Student: The target is a PRC-barrel domain-containing protein from Actinomycetota: MWGRSASEVLSLPVRLHGIQLGRPVEALLDPASDRLLGFEIVCGDGARRFLPFAVARLGTDEIALDSALALIDERDVGYYRRRSRTLAEAGYEDPWIDDDGGVHEALSAA

The starting nanobody, numbered sequentially along its chain, is: QVQLVESGGGLVQAGGSLRLSCAASGSISSLAIIGWYRQAPGKQRELVAAIKPLDPLRYADSVKGRFTLSRDNAKNTVYLQMNSLKPEDTAVYYCNVLARREYWGQGTQVTVSS

Structure prediction before any mutation:
Amino acid sequence: MWGRSASEVLSLPVRLHGIQLGRPVEALLDPASDRLLGFEIVCGDGARRFLPFAVARLGTDEIALDSALALIDERDVGYYRRRSRTLAEAGYEDPWIDDDGGVHEALSAA
Amino acid sequence: QVQLVESGGGLVQAGGSLRLSCAASGSISSLAIIGWYRQAPGKQRELVAAIKPLDPLRYADSVKGRFTLSRDNAKNTVYLQMNSLKPEDTAVYYCNVLARREYWGQGTQVTVSS
């Protein structure tokens, strides 16, 4: 498979060098193209942060980061929310996310 | 693989200006985080200025109003214009690109004399 199911991706922990920093609670899409901009993450301190897709790696068991700077602070999450729509709002049935951030219906990927 | 080459450092008198350049070996995504960090002897590396995804600029409080970060996408180059330099700005300045992997330049020395 070229991609991963969105529900699987949203169940993965976000880790920096093996240390869990948080977990995704939402995927945020570019409203014009429906490409993945990134994830809204809930972190251990309870804060919500934005993880850009371009700075993350989807691994088998984790969403991996090279730096804590990849997690954009709660103060700026609204900037990205106002410029996106959520995967849930997009209305996909069983969507898949490919390596380049494309979002697909499961039926079109079969 | 991205390689980063910094230039533009040097010795300057207090109140002077320098422009640092960071040339990347390839295209840098608009969704990458690109920035300048600095490290003085005996201190931890600190953020100076960064471009965040979709191009919001962020500056350390100590440099706001004096430093300006910009990019030239056609040249794959990021600039840090440093004005009104102070001796406290003396440090090695590092270019950083955070994409799928984190890349650092080798650093360029900035020395501000009184």

Tutor: All structures and binding outcomes here are computed predictions, not assay results.

Student: Round one makes P53I and E102Q. True or false: this variant binds less tightly than the starting design.

Tutor: True, it is predicted to bind less tightly. The binder's Pro53, in CDR2, rests against the target's Pro52, Ile72 and Tyr80, while Glu102, in CDR3, makes a backbone hydrogen bond to the target's Asp66. The variant has no reliable placement, and either substitution could be responsible.

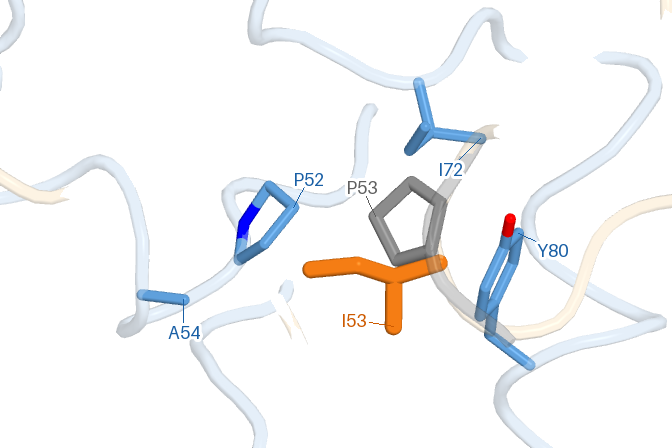
P53I near the target's Pro52, Ile72 and Tyr80, with the old side chain gray, the new one orange and target residues blue. The close-ups each come from a single predicted structure, whose polar contacts are dashed; the text follows the consensus of the predictions, so the two can differ.

Student: Is L54N an improvement over the running best?

Tutor: No, it's a predicted step backward. Leu54 in CDR2 lies against the target's Tyr79, Tyr80 and Arg83. The new pose is uncertain, but polar asparagine probably covers those aromatic rings poorly.

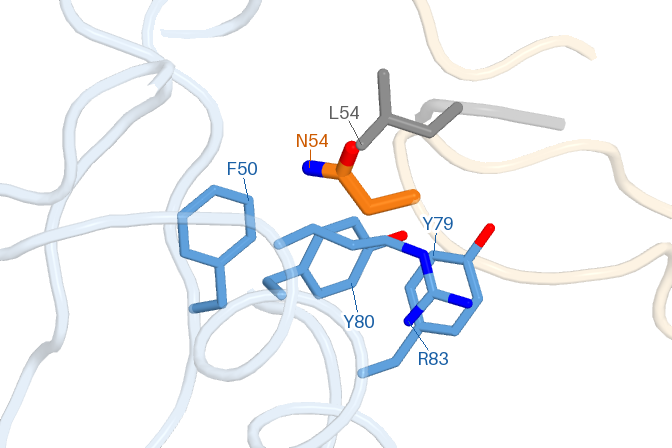
L54N overlaid on the earlier pose, near the target's Tyr79, Tyr80 and Arg83.

Student: How does P53A change binding?

Tutor: It erodes predicted binding and leaves the docking unclear. Proline's ring offers nonpolar surface and may steady the loop for its backbone hydrogen bond to the target's Tyr80. Alanine is smaller and more flexible.

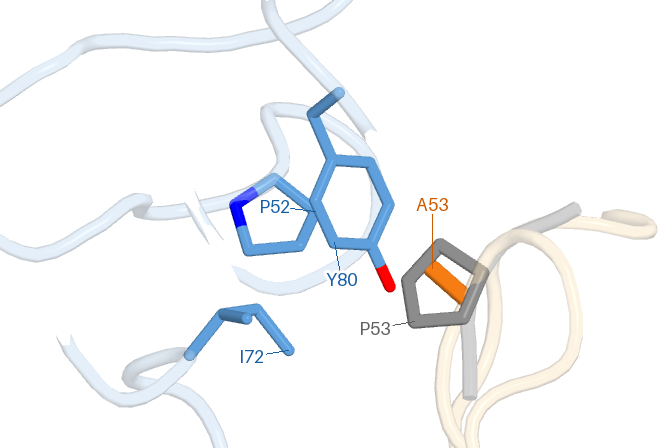
P53A beside the target's Pro52, Ile72 and Tyr80.

Student: True or false: L98F with E102Y binds less tightly than the running best.

Tutor: True, as modelled. Leu98 in CDR3 nestles among the target's Val55, Ser67, Leu69 and Ala70. Aromatic rings might crowd that patch or the target's Asp66 beside position 102, but no dependable pose shows either.

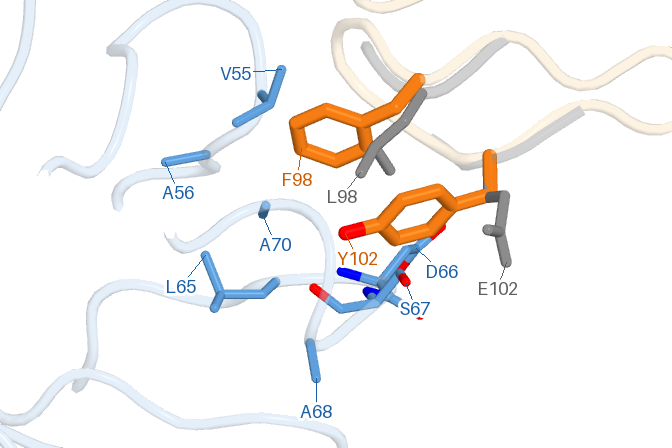
L98F and E102Y overlaid on the earlier pose, near the target's Val55, Asp66, Ser67 and Ala70.

Student: Is P53L with E102R an improvement?

Tutor: No, predicted binding falls, and the arrangement is uncertain. The binder loses its proline again and gains a positive charge near the target's Asp66. Any attraction there doesn't rescue the pair.

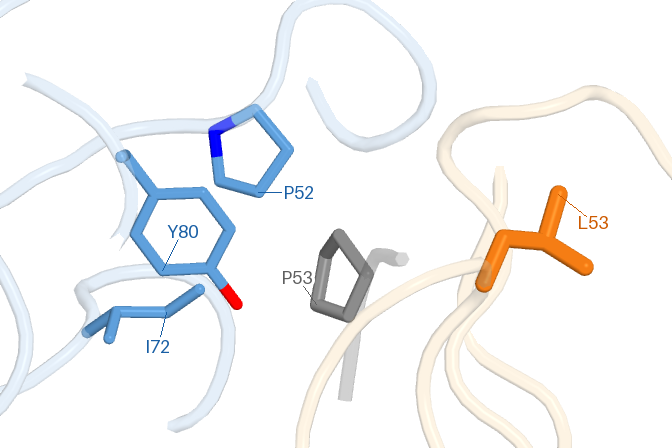
P53L overlaid on the earlier pose, near the target's Pro52, Ile72 and Tyr80.

Student: What does L31P do to binding?

Tutor: It weakens it in the prediction. Leu31 in CDR1 touches only the target's Ala54. Proline may distort the loop, though the new contacts can't be established.

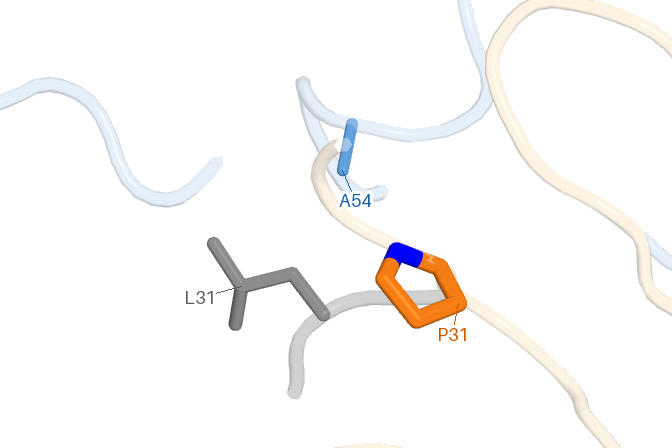
L31P overlaid on the earlier pose, beside the target's Ala54.

Student: True or false: K52F with R101T binds less tightly.

Tutor: False; predicted binding is roughly equal. In CDR2, Lys52 only grazes the target's Asp76 and Tyr80, whereas phenylalanine settles against its Leu69 and Ile72. In CDR3, threonine gives up Arg101's salt bridge to the target's Asp66 but avoids the like charge of its Arg57. The binder's Leu31, Pro53 and Glu102 also lose contacts, so gains and losses may cancel. Neither substitution is kept.

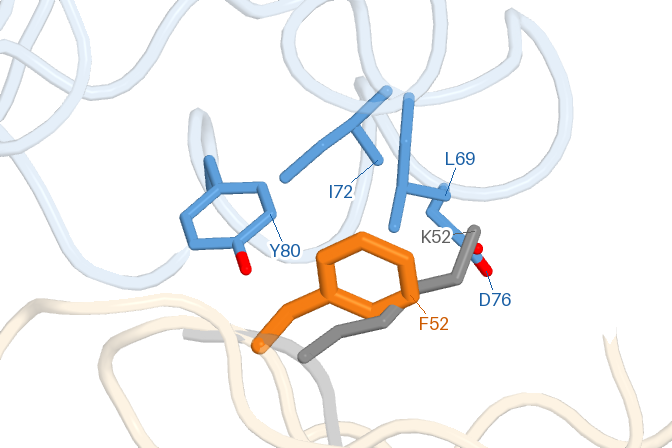
K52F among the target's Leu69, Ile72, Asp76 and Tyr80.

Student: Is A99P an improvement?

Tutor: No, it's expected to bind worse, with no clear docking. Ala99 in CDR3 merely brushes the target's Ala54 and Val55, so contacts explain little. Proline may bend the backbone between the binder's Leu98 and Arg100.

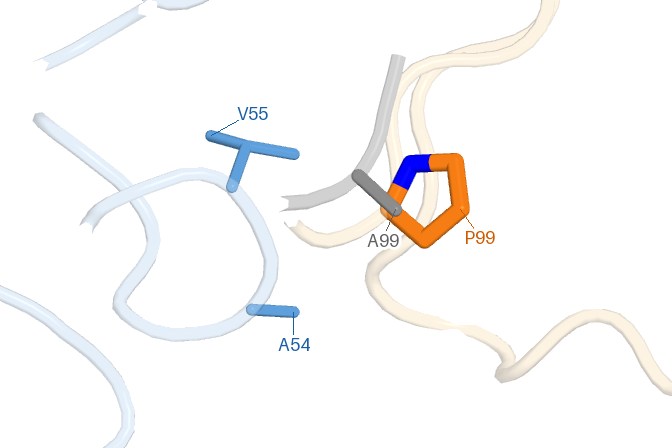
A99P near the target's Ala54 and Val55.

Student: How do R58Y and R101G together change binding?

Tutor: They leave predicted binding about as is, though the pose is doubtful. Arg58 in CDR2 pairs with the target's Asp76, and Arg101 with its Asp66. Removing both salt bridges without an evident cost is unexplained by the contacts. The starting design remains the running best.

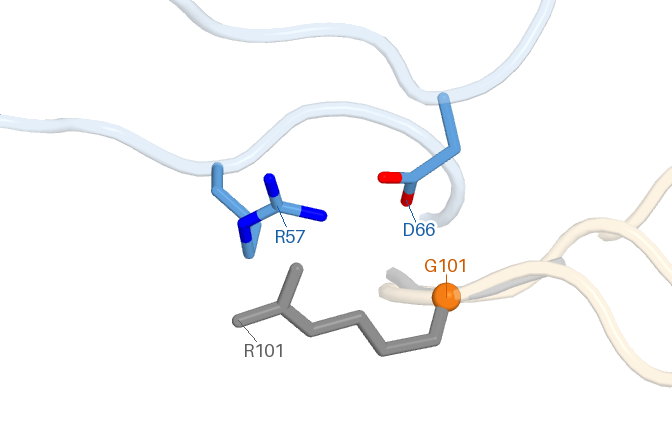
R101G near the target's Arg57 and Asp66.

Student: True or false: L98W binds less tightly.

Tutor: True, by the prediction. Its placement is unresolved, but tryptophan is probably too bulky for leucine's spot among the target's Val55, Leu69 and Ala70.

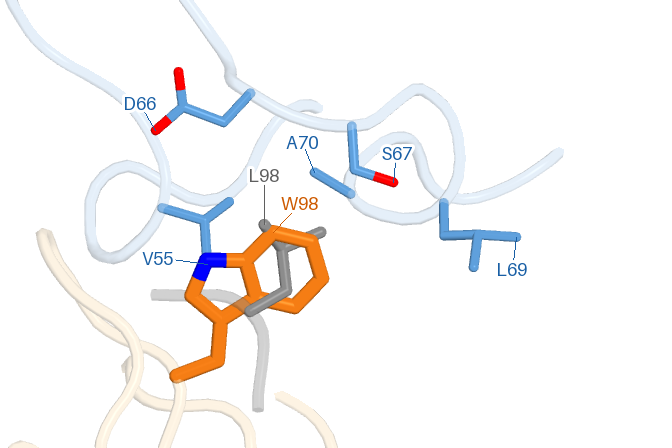
L98W among the target's Val55, Ser67, Leu69 and Ala70.

Student: Is K52H an improvement?

Tutor: No, it's a computed setback, without a trustworthy pose. Histidine lacks both lysine's long, charged reach toward the target's Asp76 and phenylalanine's nonpolar character, so it may suit neither way of fitting here.

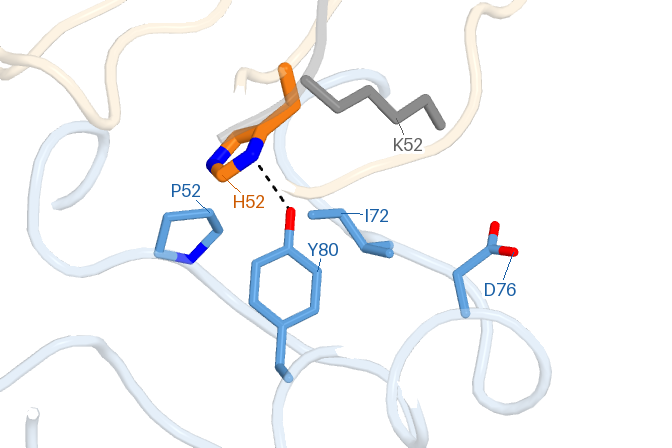
K52H near the target's Ile72, Asp76 and Tyr80.

Student: What do L31W and R100W do together?

Tutor: They reduce predicted binding. Arg100 in CDR3 hydrogen-bonds to the target's backbone at Phe53 and Ala56, and its own backbone bonds to the target's Ala54 and Arg57. Tryptophan is unlikely to reproduce that network, but the pose is uncertain and L31W may contribute.

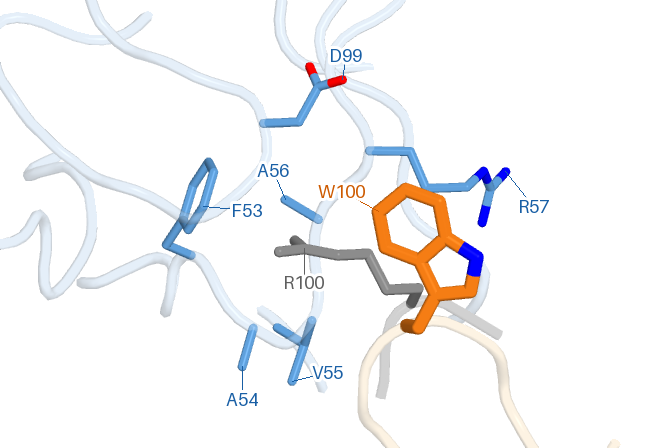
R100W overlaid on the earlier pose, near the target's Phe53, Ala54, Ala56 and Arg57.

Student: True or false: L98F alone binds less tightly.

Tutor: True, its modelled binding drops even without E102Y, and it finds no convincing placement. Like tryptophan, phenylalanine seems too large for the patch around the target's Val55 and Ala70.

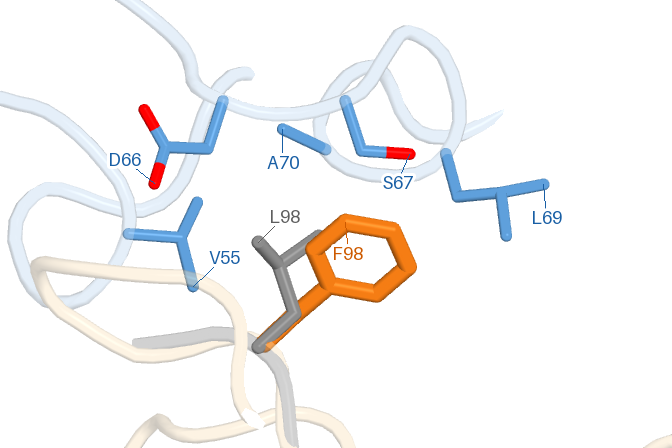
L98F overlaid on the earlier pose, near the target's Val55, Leu69 and Ala70.

Student: Is R100M an improvement?

Tutor: No, predicted binding worsens and the docking is unclear. Methionine is long and flexible, but its side chain donates no hydrogen bonds. That suggests arginine's polar tip matters against the target's backbone.

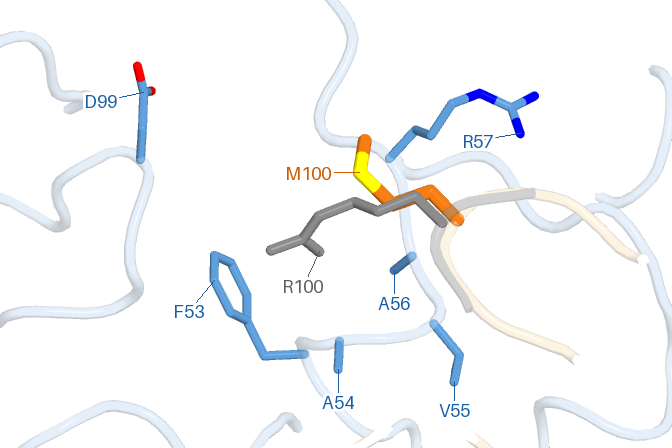
R100M beside the target's Phe53, Ala54, Ala56 and Arg57.

Student: How do L31R and R101Y change binding?

Tutor: They erode it, as computed. A charge replaces the nonpolar contact with the target's Ala54, and the salt bridge to its Asp66 goes. Other pairs lose Arg101 at little cost, which casts suspicion on L31R, but nothing isolates it and the pose is unreliable.

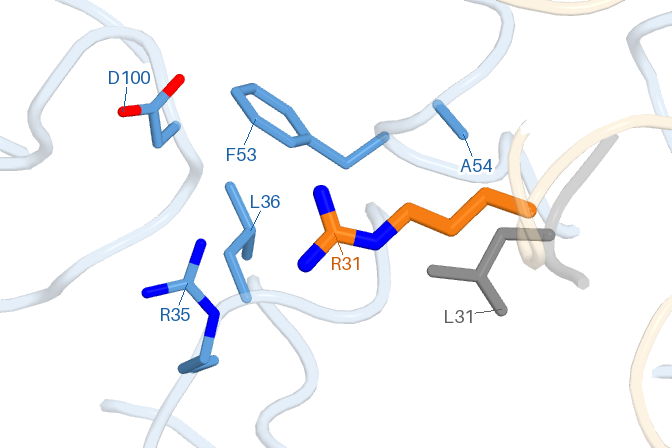
L31R overlaid on the earlier pose, near the target's Arg35, Phe53 and Ala54.

Student: True or false: P53L alone binds less tightly.

Tutor: True, it is predicted to be weaker, again with uncertain placement. Smaller and larger nonpolar replacements both fare worse, so proline's shape and rigidity probably matter beside the target's Tyr80.

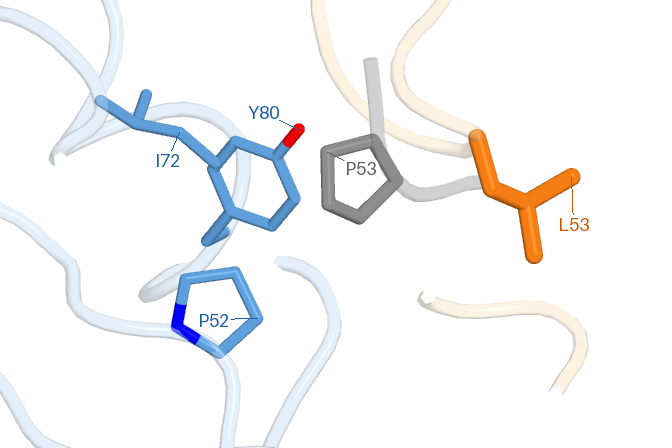
P53L beside the target's Pro52, Ile72 and Tyr80.

Student: Is P56L an improvement?

Tutor: Yes, a large predicted improvement, and it becomes the running best. Pro56 in CDR2 touches only the target's Tyr79, while leucine reaches Asp76, Tyr79 and Tyr80 along the same helix. The binder's Leu54 also gains the target's Leu37, although Leu31 leaves the target's Ala54. Fuller nonpolar cover over the tyrosines probably explains the gain.

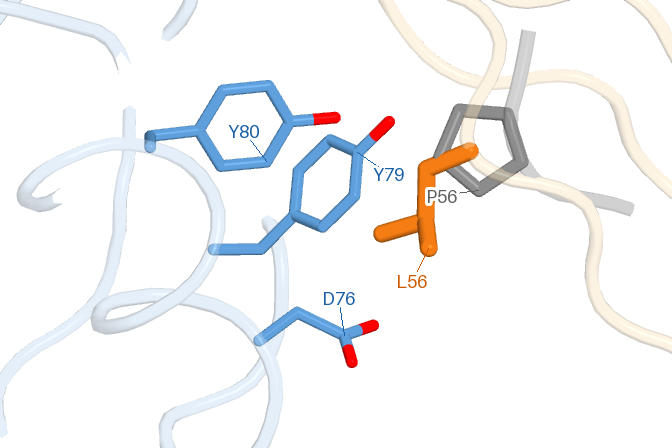
P56L against the target's Asp76, Tyr79 and Tyr80.

Student: What do A32Y and L98I do on top of that?

Tutor: They boost predicted binding, giving a new running best. In CDR1, Ala32 hardly reaches the target's Ala54 and Val55, while tyrosine lies against Ala54, as Leu31 does once more. Isoleucine at 98, the same size as leucine, keeps the target's Val55, Leu69 and Ala70 but drops Ser67. The binder also loses Ile33's contact with Val55, Arg100's backbone bond to Ala54 and Arg101's salt bridge. Neither substitution can be credited alone.

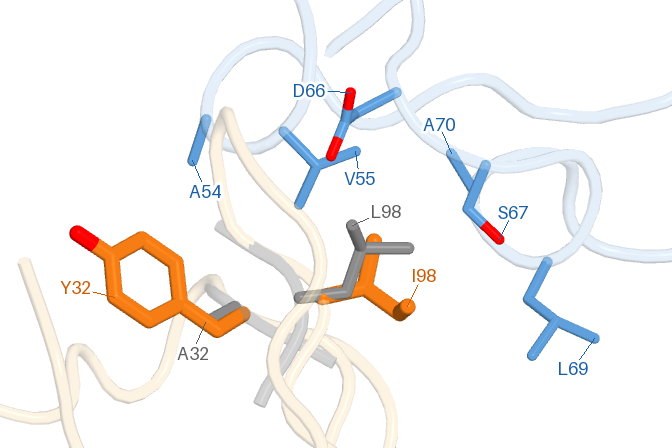
L98I and A32Y near the target's Ala54, Val55, Leu69 and Ala70.

Student: Which design is best overall?

Tutor: The one carrying A32Y, P56L and L98I, with a confidently modelled interface and far better predicted binding than the start: QVQLVESGGGLVQAGGSLRLSCAASGSISSLYIIGWYRQAPGKQRELVAAIKPLDLLRYADSVKGRFTLSRDNAKNTVYLQMNSLKPEDTAVYYCNVIARREYWGQGTQVTVSS

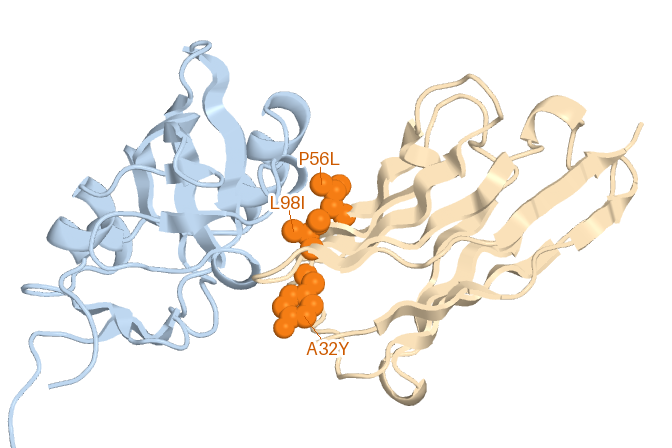
The final complex, with the target pale blue, the binder pale orange and the changed side chains as orange spheres.

Student: What does this target want from a binder?

Tutor: The predictions favor nonpolar cover over the target's Tyr79 and Tyr80, supplied by the binder's Leu54 and Leu56, with Pro53 retained beside them. The binder's Lys52 and Arg58 form salt bridges to the target's Asp76, though neither is shown to be essential.

The target's Val55, Leu69 and Ala70 suit a medium aliphatic side chain at binder position 98, with Ile33 and framework Tyr37 also covering that patch. The binder's Leu31 and Tyr32 cover the target's Ala54. Position 100 favors arginine for hydrogen bonds to the target's backbone, and Glu102 bonds to the target's Asp66 and Ser67, while Arg101 looks more negotiable.

In the binder, the predictions argue against replacing Pro53 or Arg100, and against aromatics at 98, asparagine at 54, histidine at 52 and proline at 31 or 99.